The target is a flavodoxin domain-containing protein from Bacillota; the sequence shown may be one domain of it.

Target sequence: MFTAVVYNSCTGSCKKYAELIAEQLGINAVEFGKAKGLGDGKVVYVGWLFAGKIMGLDKAFDMYDIGAVCQVGMGAVNEDSERIGREKNGIKPEMPLFCLQGGFDLKKLPLHYRLMMTLMNKNIAKRLNEKGELNEQEKATLKMAETGCGEPASWCVDDVVAWCKEH

Starting binder sequence: SDALKELYRLAKEFAKKYEKSGGSKEPARNFLEALESLLEDLKENGADDHDIQYVEAMIEMVKEFFL

The predicted pose of the binder on its target:
């Protein structure tokens, strides 16, 4: 049923997730835009998040038979992530959306993104430094905002793979 | 590309004014207006979809995090 994992990657996290998913499904991971001739099968689309938008998603729907969407964000995944992702990207309820946390490294971003993210991190750090006591998630966020880098706790794709094997 | 160079120029001007103002919203509103004008120009001139997508995402970032 699924014949490829198509990824659109800025800093390498979508590529890494796509390769993990593809390996477990026994299919190929292919870069977005280079996936001509994929045949009639469905694909998993793995796209990076920028300001809540899954980059390249609209064009990917035009180019491929998308059977599952993965969004890769630099922030922590929480209970609202799927709902927000569906709302901001117009993803219908019957399309599965998987929320994955990617690595974060300011130095790997294009210059215009790096500048904006630097300003955002300064604002985040200012707000958190003005708080009295921080919980563990807030401490991790502050560290990421101050250092400009971070990694997810795990690169788990189990739910994506299980879903693709059943559909 | 010329679109990404213009985007970077606008972002630098915004960042300078935003920090000078102590984080006020006026530089962000001005930046948003410039971005919307750039986006319109890109669409009218048949710019690469990649460039259009970057400008659209920047507009959303300004709306979400700076206004």
């Amino acid at each position: 049923m699924f014949t490829a994992v198509v990824y659109n990657s800025c800093t390498g996290s979508c590529k890494k997730y796509a390769e993990l998913i593809a390996e477990q499904l026994g299919i190929n991971a292919v870069e977005f835009g280079k996936a001509k001739g994929l045949g009639d099968g469905k694909v998993v689309y793995v796209g990076w998040l920028f300001a809540g938008k899954i980059m390249g998603l609209d064009k990917a729907f035009d180019m491929y038979d998308i059977g599952a969407v993965c969004q890769v964000g630099m922030g922590a995944v929480n209970e609202d992530s799927e709902r927000i992702g569906r709302e901001k990207n117009g993803i219908k309820p019957e399309m599965p959306l998987f929320c994955l946390q990617g690595g974060f490294d300011l130095k790997k971003l294009p210059l215009h993104y790096r500048l904006m993210m630097t300003l955002m991190n300064k604002n985040i750090a200012k707000r958190l430094n003005e708080k009295g006591e921080l919980n563990e998630q807030e401490k991790a966020t502050l560290k990421m905002a101050e250092t400009g880098c971070g990694e997810p706790a795990s690169w788990c794709v189990d739910d994506v793979v299980a879903w693709c094997k059943e559909h | 590309s010329d679109a990404l160079k213009e985007l970077y120029r606008l972002a630098k001007e915004f960042a300078k004014k935003y920090e000078k103002s102590g984080g006020s919203k006026e530089p962000a509103r001005n930046f948003l207006e410039a971005l919307e004008s750039l986006l319109e120009d890109l669409k009218e001139n048949g710019a690469d979809d990649h460039d259009i997508q970057y400008v659209e995402a920047m507009i959303e970032m300004v709306k979400e995090f700076f206004l």

All structures here are modelled, and every change in binding is a computed prediction, not a measurement.

## Variant 1: Ala15, Ala57 and Glu60

The replacements are alanine 15 to glutamate, alanine 57 to lysine and glutamate 60 to aspartate. On the target: probable impairment, so the parent sequence stays as it was. In the parent, the binder's Ala15, on helix 1, lies against target Leu115 and Leu119, while Ala57, on helix 3, lies against target Phe50. Glu60, also on helix 3, has no steady contact with the target. The variant has no reliably modelled placement, so its new contacts cannot be read. A likely reason for the loss is that two small nonpolar side chains facing nonpolar target residues become charged ones. The three replacements come together, so the share of each remains open.

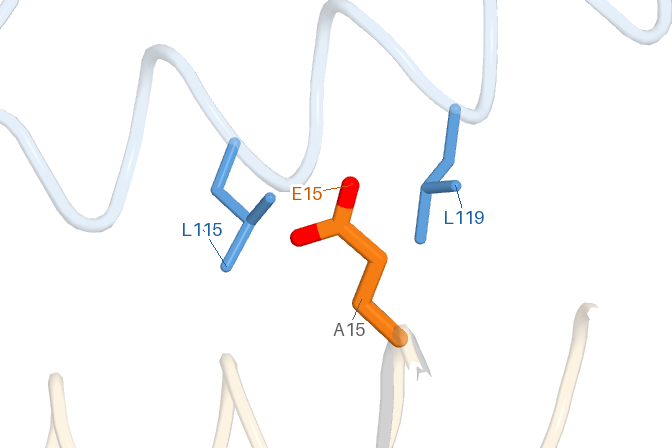
Alanine 15 to glutamate near target Leu115 and Leu119, with the old side chain in gray, the new one in orange and the target's residues in blue. Only one of the repeated predictions is pictured each time, with dashes for its possible hydrogen bonds; the text follows the consensus of the predictions, so the two can differ.

## Variant 2: Met61 and Phe66

Given methionine 61 to phenylalanine and phenylalanine 66 to glutamine, the variant is expected to fall short of the parent sequence in binding the target. Neither replacement is kept. Both positions are on the binder's helix 3. Met61 packs against target Phe50, Met116, Met117 and Met120, and Phe66 covers target Met116, Leu119 and Met120. The variant's pose is too uncertain to show what replaces these contacts. Glutamine is polar and has no aromatic ring, which probably suits the methionine and leucine surface under position 66 poorly. Phenylalanine at position 61 is still nonpolar, and its own effect cannot be separated here.

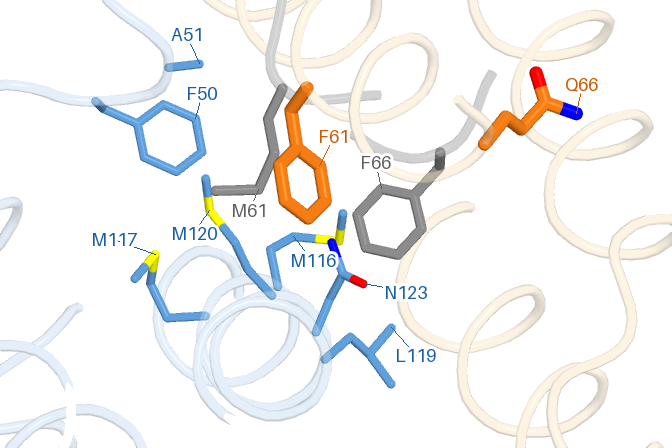
Methionine 61 to phenylalanine and phenylalanine 66 to glutamine, with target Phe50, Ala51, Met116, Met117, Leu119, Met120 and Asn123.

## Variant 3: Tyr54 and Phe65

In the variant with tyrosine 54 to histidine and phenylalanine 65 to alanine, the binder's predicted hold on the target is stronger. Both replacements are carried forward into a new parent sequence. Tyr54, on helix 3, packs against target Tyr113. His54 keeps that packing and adds a hydrogen bond to the same tyrosine. Further along the helix, Phe65 rests on target Met120, and the much smaller Ala65 still touches it. The added hydrogen bond may account for part of the gain, since histidine offers both a ring and a polar group to the target's tyrosine. The contacts do not show whether the trimmed side chain at position 65 helps, or is simply tolerated.

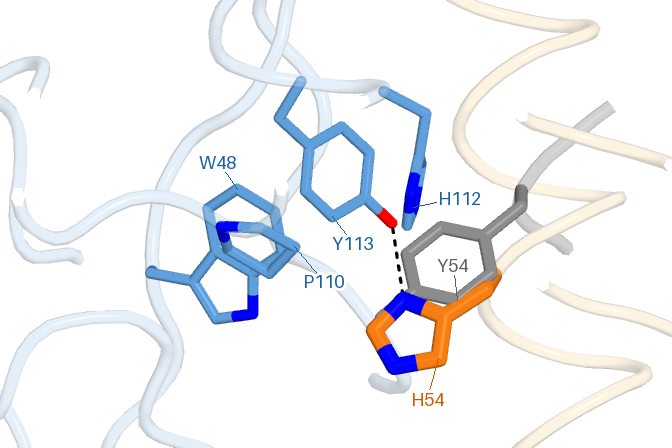
Tyrosine 54 to histidine, with target Trp48, Pro110, His112 and Tyr113.

## Variant 4: Leu7, Phe14 and His54

The replacements are leucine 7 to isoleucine, phenylalanine 14 to tyrosine and histidine 54 to proline. On the target: probable impairment, and none of the three is kept. On helix 1, Ile7 still packs on target His112 as Leu7 does, and Tyr14 still packs on target Met116 and Leu119 as Phe14 does. The clear local change is on helix 3, where His54 gives up its hydrogen bond and its packing on target Tyr113, and Pro54 makes only slight contact with target His112 and Tyr113. Elsewhere, the binder's Lys12 and Ala15 lose target Leu115 and Glu19 loses target Leu119, while Tyr8 gains Leu115. Proline cannot replace histidine's side-chain hydrogen bond, which probably contributes to the loss, though the other two replacements may matter as well.

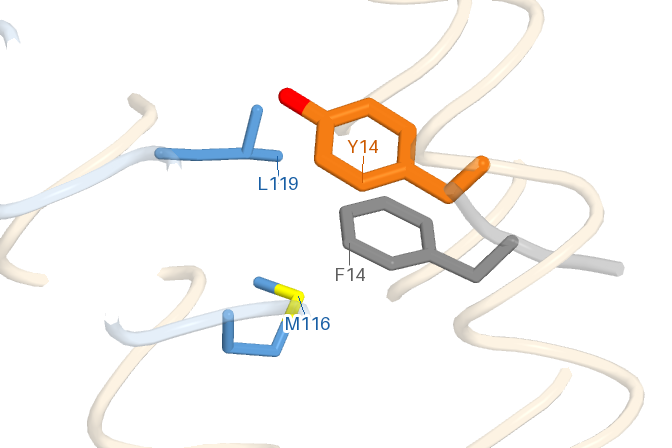
Phenylalanine 14 to tyrosine beside target Met116 and Leu119.

## Variant 5: Met58 and Glu64

Given methionine 58 to arginine and glutamate 64 to glutamine, the variant is expected to fall far short of the parent sequence in binding the target. The parent is unchanged. Met58 is on the face of helix 3 that meets the target, packed among target His112, Tyr113 and Met116. Glu64, nearer the end of that helix, forms a salt bridge with target Lys88. No dependable pose is available for the variant. Arginine puts a positive charge where a nonpolar side chain had been, and glutamine lacks the negative charge that pairs with the target's lysine. Either change could plausibly weaken the interface, and the pair does not reveal which costs more.

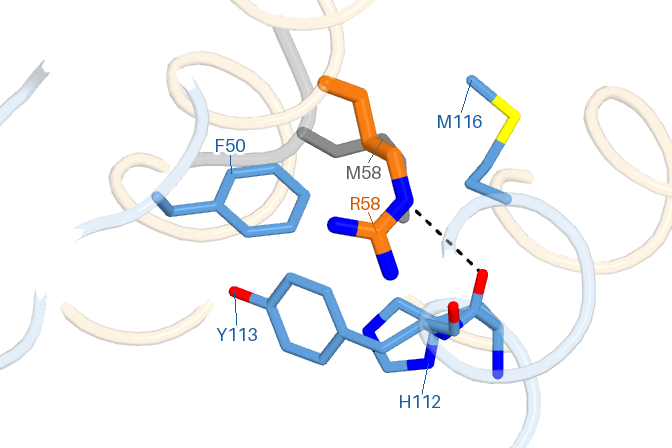
Methionine 58 to arginine, with target Phe50, His112, Tyr113 and Met116.

## Variant 6: Pro27, Glu60 and Met61

In the variant with proline 27 to valine, glutamate 60 to aspartate and methionine 61 to isoleucine, the binder's predicted hold on the target is about unchanged. The replacements are not carried forward. Position 27, on helix 2, has no steady target contact with either residue. On helix 3, Glu60 packs on target Lys53, whereas the shorter Asp60 only grazes target Ala51. Met61 touches target Phe50, Met116, Met117 and Met120; Ile61 keeps Met116, takes up Tyr113 and loses the other three. Isoleucine is still nonpolar, which may be why a shift in contacts at this position carries no clear penalty within this group.

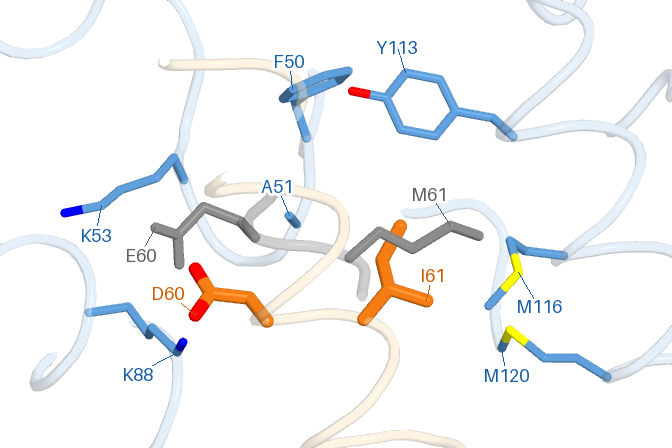
Methionine 61 to isoleucine and glutamate 60 to aspartate, with target Phe50, Ala51, Lys53, Lys88, Tyr113, Met116 and Met120.

## Variant 7: Tyr8

Tyrosine 8 to glycine on the target: probable improvement. Gly8 enters the parent sequence. In the previous parent, Tyr8 sits on helix 1 and packs against target Leu111 and His112. Glycine has no side chain to do this and makes only slight contact with target His112 and Leu115. One turn further along the helix, the binder's Ala11 gains packing on His112, while Ala15 loses its packing on Leu115. This is a single replacement, so the predicted gain belongs to it. The contact list does not explain the gain, however, because an aromatic contact disappears and little replaces it. One possibility is that removing the bulky ring lets the neighboring part of helix 1 settle better against the target.

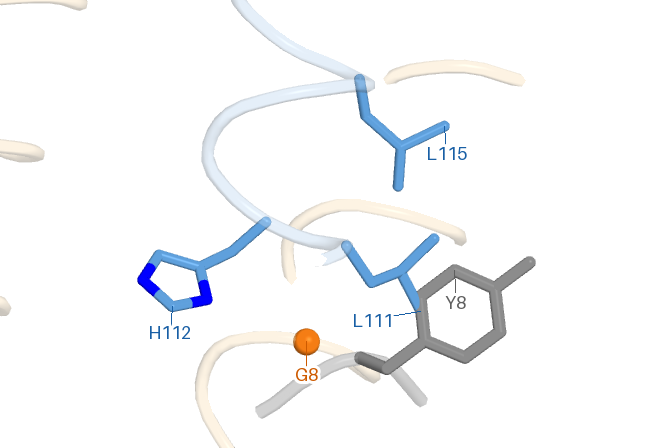
Tyrosine 8 to glycine, with target Leu111, His112 and Leu115.

## Variant 8: Glu60

Given glutamate 60 to alanine, the variant is expected to roughly equal the parent sequence in binding the target. Glu60 is retained. In this parent, the glutamate on helix 3 makes only marginal contact with target Ala51 and Lys53, and Ala60 does the same. Glutamate could in principle pair with the target's lysine, but no salt bridge is modelled here. With no established charge pair to lose, removing the acid probably costs little. That inference applies to this pose only, since the value of a charged side chain depends on whether it actually reaches its partner.

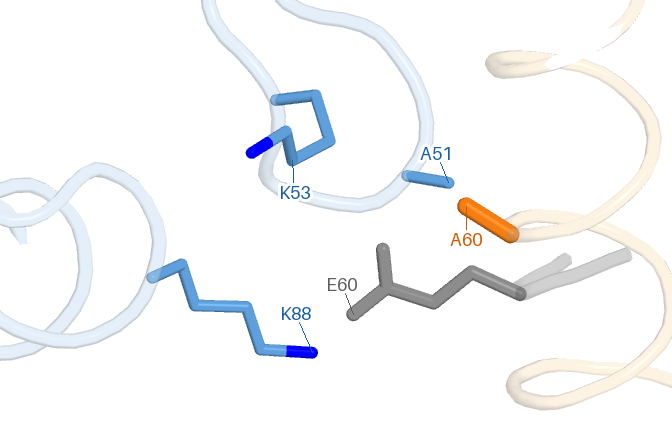
Glutamate 60 to alanine, with target Ala51, Lys53 and Lys88.

## Variant 9: Leu7, Phe14 and His54

In the variant with leucine 7 to phenylalanine, phenylalanine 14 to leucine and histidine 54 to lysine, the binder's predicted hold on the target is far weaker. The parent sequence stands. Its Leu7 packs on target His112, its Phe14 covers target Met116 and Leu119, and its His54 both packs on and hydrogen bonds to target Tyr113. The variant lacks a trustworthy pose, so none of these contacts can be followed to its replacement. Lysine removes the ring at position 54 and adds a charged, flexible chain, which may serve the target's tyrosine less well. Leucine at position 14 stays nonpolar but loses aromatic surface. The separate contributions are unresolved.

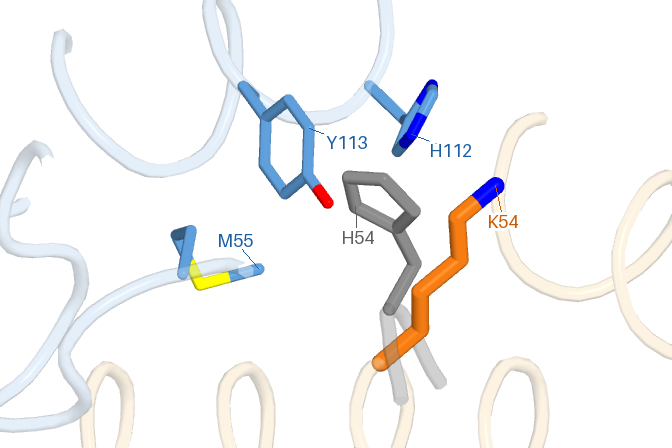
Histidine 54 to lysine, with target Met55, His112 and Tyr113.

## Variant 10: Val62

Valine 62 to lysine on the target: probable impairment, and a large one. Val62 remains in the parent sequence. This helix 3 residue lies at the margin of the interface, where it only brushes target Met116, and Lys62 is modelled with the same slight contact. The replacement is made alone, so the predicted loss can be assigned to it, but the contacts themselves do not account for its size. Lysine's positive charge may be poorly suited to a position beside a nonpolar methionine. A light contact therefore does not make a position free to take any side chain.

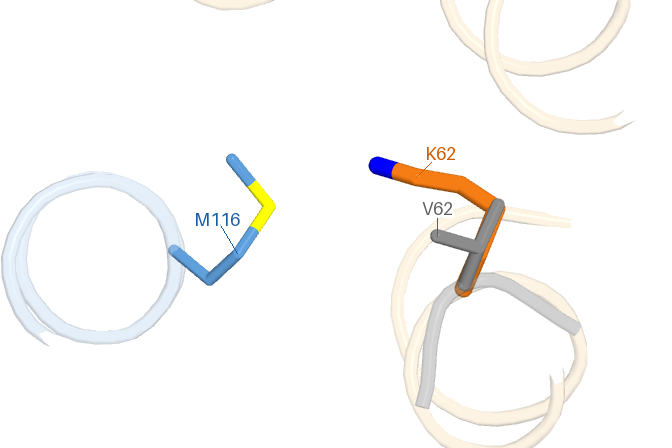
Valine 62 to lysine beside target Met116.

## Variant 11: Asp49, Met61 and Val62

Given aspartate 49 to phenylalanine, methionine 61 to isoleucine and valine 62 to threonine, the variant is expected to surpass the parent sequence by a wide margin in binding the target. All three replacements are carried forward. Asp49, at the start of helix 3, has no steady contact in the parent, whereas Phe49 packs on target Phe32, Gly33, Lys59 and Met63. Ile61 keeps target Phe50 and Met116, gains Met55 and Tyr113, and gives up Ala51, Met117 and Met120. Thr62 touches Met116 as lightly as Val62 did.

Other parts of helix 3 change too. The binder's Glu56 and Glu60 form salt bridges with target Lys59 and Lys53, and Ala57 packs on target Tyr113. His54 loses its packing on that tyrosine but keeps the hydrogen bond. The new nonpolar contact at position 49 is a plausible source of the gain, but the three replacements are not tested apart.

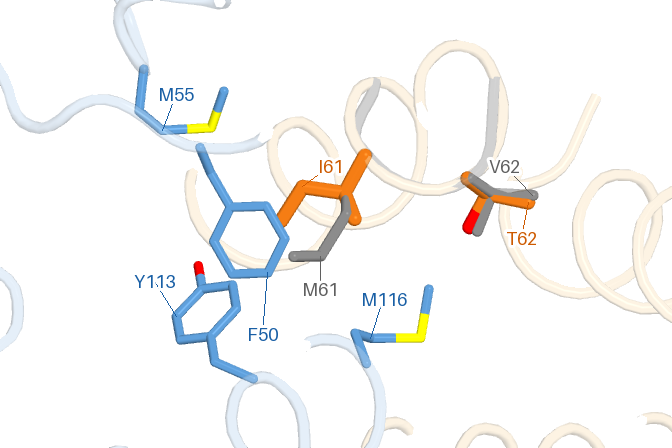
Methionine 61 to isoleucine and valine 62 to threonine, with target Phe50, Met55, Tyr113 and Met116.

## Variant 12: Leu7, Ala15 and Glu64

In the variant with leucine 7 to phenylalanine, alanine 15 to arginine and glutamate 64 to methionine, the binder's predicted hold on the target is far weaker. None of the three is adopted. In the parent, Leu7 packs on target His112, and Ala15 lightly touches target Leu115 and Leu119. Glu64 packs on target Ala51 and Lys53 and forms a salt bridge with target Lys88. The variant's placement is too uncertain for a comparison of contacts. Methionine cannot supply the negative charge facing Lys88, and arginine places a charge beside two leucines. Both are reasonable explanations, but neither is isolated from the change at position 7.

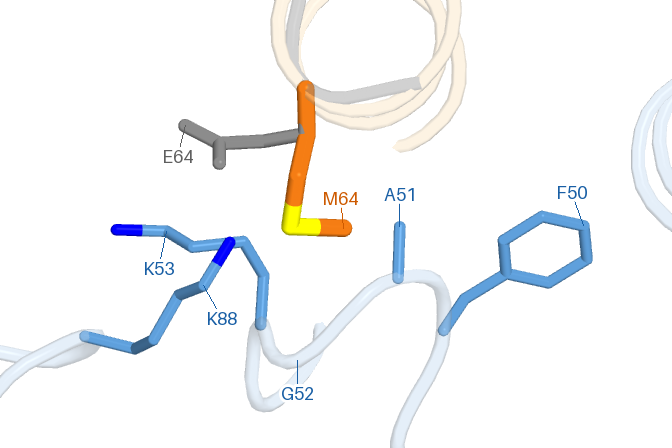
Glutamate 64 to methionine, with target Phe50, Ala51, Gly52, Lys53 and Lys88.

## Variant 13: His50, Gln53 and Ile61

The replacements are histidine 50 to asparagine, glutamine 53 to methionine and isoleucine 61 to phenylalanine. On the target: probable impairment, again large, and the parent sequence is retained. All three positions are on helix 3. His50 packs on target Glu31, but Asn50 has no steady contact. Gln53 touches target Phe32, while Met53 moves to Met55. Phe61 keeps Phe50 and Met116, adds Ala51, Met117 and Met120, and loses Met55 and Tyr113.

The binder's Phe49 also loses target Gly33 and Met63, and Glu56 loses its salt bridge with Lys59. These losses near the start of the helix may outweigh the extra contacts around position 61. The result cannot be assigned to any one replacement.

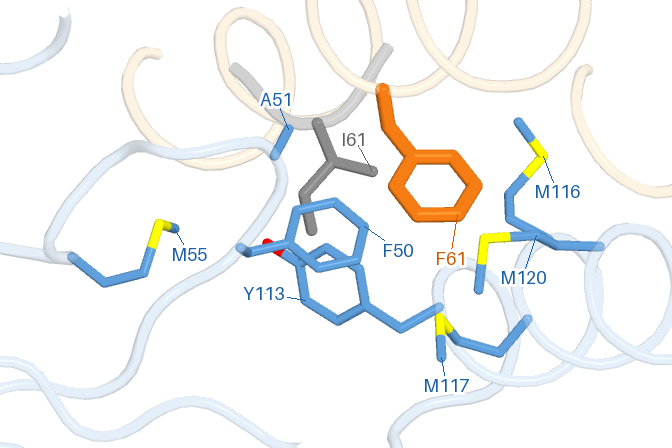
Isoleucine 61 to phenylalanine, with target Phe50, Ala51, Met55, Tyr113, Met116, Met117 and Met120.

## Variant 14: Glu56 and Ile61

Given glutamate 56 to leucine and isoleucine 61 to leucine, the variant is expected to fall far short of the parent sequence in binding the target. Both original residues are kept. Glu56 forms a salt bridge with target Lys59, and Leu56 has no steady contact. Leu61 holds on to target Phe50 and Met116 but loses the Met55 and Tyr113 contacts made by Ile61. The binder's Phe49 loses Gly33 and Met63, and Gln53 loses Phe32, although His54 and Ala57 pick up some packing. The loss of a charge pair probably contributes, but the change at position 61 comes with it.

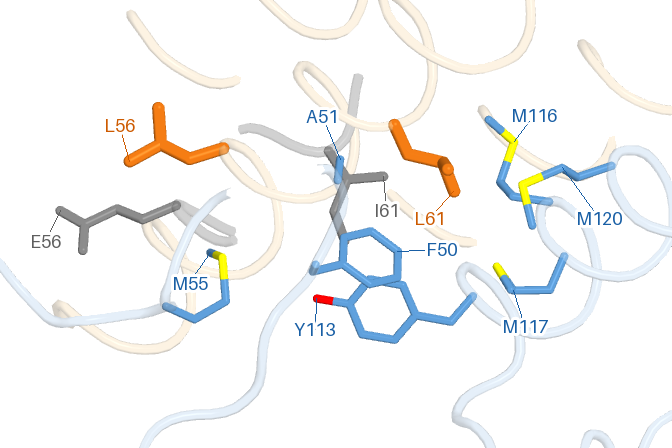
Isoleucine 61 to leucine and glutamate 56 to leucine, with target Phe50, Ala51, Met55, Tyr113, Met116, Met117 and Met120.

## Variant 15: Leu7, Tyr18 and His54

In the variant with leucine 7 to glutamine, tyrosine 18 to glutamine and histidine 54 to methionine, the binder's predicted hold on the target is far weaker. The parent sequence does not change. Its Leu7 packs on target His112, its Tyr18 packs on target Leu119 and hydrogen bonds to Asn123, and its His54 hydrogen bonds to Tyr113. No firm pose shows what follows. Methionine's side chain is a poor substitute for histidine in hydrogen bonding, and glutamine at position 18 lacks tyrosine's ring. Each could matter, but the group does not separate them.

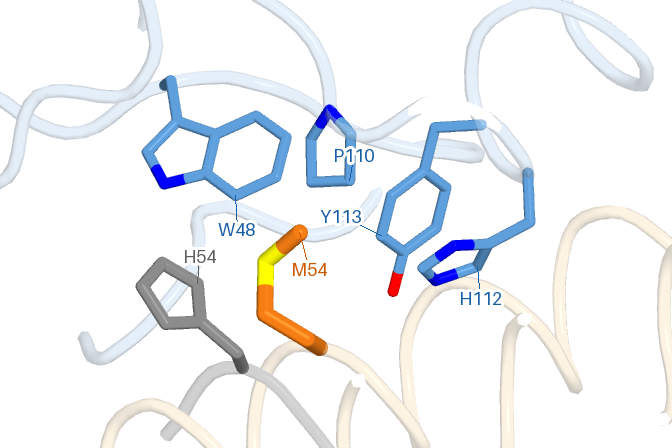
Histidine 54 to methionine, with target Trp48, Pro110, His112 and Tyr113.

## Variant 16: Leu7

Leucine 7 to phenylalanine on the target: probable impairment, and a large one. Leu7 is kept. Both side chains pack on target His112, and the binder's His54 even gains packing on target Tyr113. The contacts therefore do not explain the predicted loss. Phenylalanine is larger and more rigid than leucine, so it may fit this part of helix 1 less well. Because nothing else changes, this variant ties a large predicted penalty to Phe7 itself.

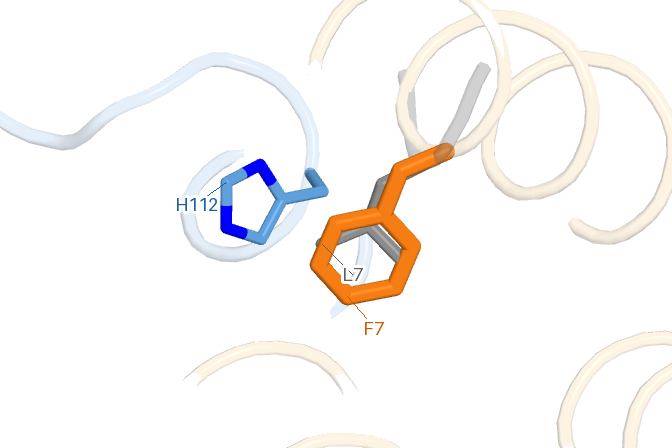
Leucine 7 to phenylalanine beside target His112.

## Variant 17: Ala15 and Phe66

Given alanine 15 to isoleucine and phenylalanine 66 to glycine, the variant is expected to fall far short of the parent sequence in binding the target. Neither replacement is kept. Ile15 packs on target Leu115 and Leu119, which Ala15 only brushes. Gly66, in contrast, loses all of Phe66's packing on target Met116, Leu119 and Met120. The binder's Tyr18 also loses its hydrogen bond to Asn123, Glu19 its packing on Leu119, and Phe31 its packing on Met116. The missing aromatic side chain is a likely contributor, though the bulkier residue at position 15 may also disturb helix 1.

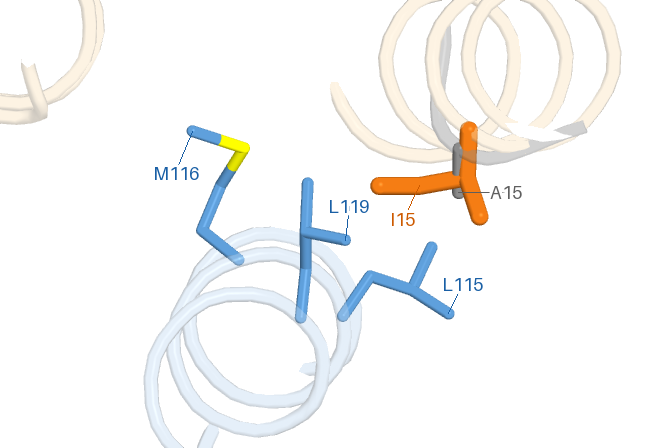
Alanine 15 to isoleucine, with target Leu115, Met116 and Leu119.

## Final sequence

The best predicted design is the parent sequence carrying Gly8, Phe49, His54, Ile61, Thr62 and Ala65. It is expected to bind far better than the starting binder.

Final binder sequence: SDALKELGRLAKEFAKKYEKSGGSKEPARNFLEALESLLEDLKENGADFHDIQHVEAMIEITKEAFL

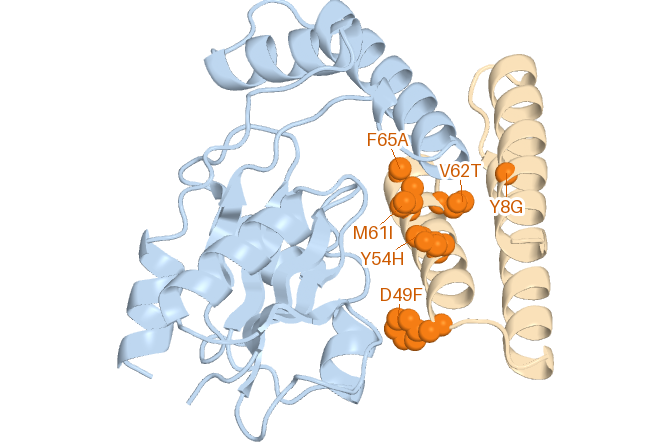
The whole final complex, with the target in pale blue, the binder in pale orange and the side chains that differ from the start as orange spheres.

## What this target wants from a binder

The predictions favor a nonpolar core on helix 3, with acidic side chains around it. Phe66 covers target Met116, Leu119 and Met120, and both polar glutamine and bare glycine appear there only in weaker groups. Met58 and Ile61 also call for nonpolar side chains. At position 61, however, shape may matter as well, since phenylalanine and leucine both occur in losing groups. Phe49 extends the nonpolar contact to target Phe32 and Met63, although its benefit was seen only alongside two other replacements.

Position 54 favors histidine, which hydrogen bonds to target Tyr113; proline, lysine and methionine all appear in weaker combinations. Glu56, Glu60 and Glu64 can pair with target Lys59, Lys53 and Lys88, so acids are sensible there when they reach those lysines. Position 60 tolerated alanine when no such pair was modelled.

On helix 1, the clearest predictions are for leucine over phenylalanine at position 7 and glycine over tyrosine at position 8. A small residue at position 15 and phenylalanine at position 14 are also favored, with less certainty because their alternatives were always tested in groups. Lysine is best avoided at position 62, even though that residue barely meets the target. More contact is not a sufficient guide: Phe7 keeps its target contact and is still predicted to be much worse.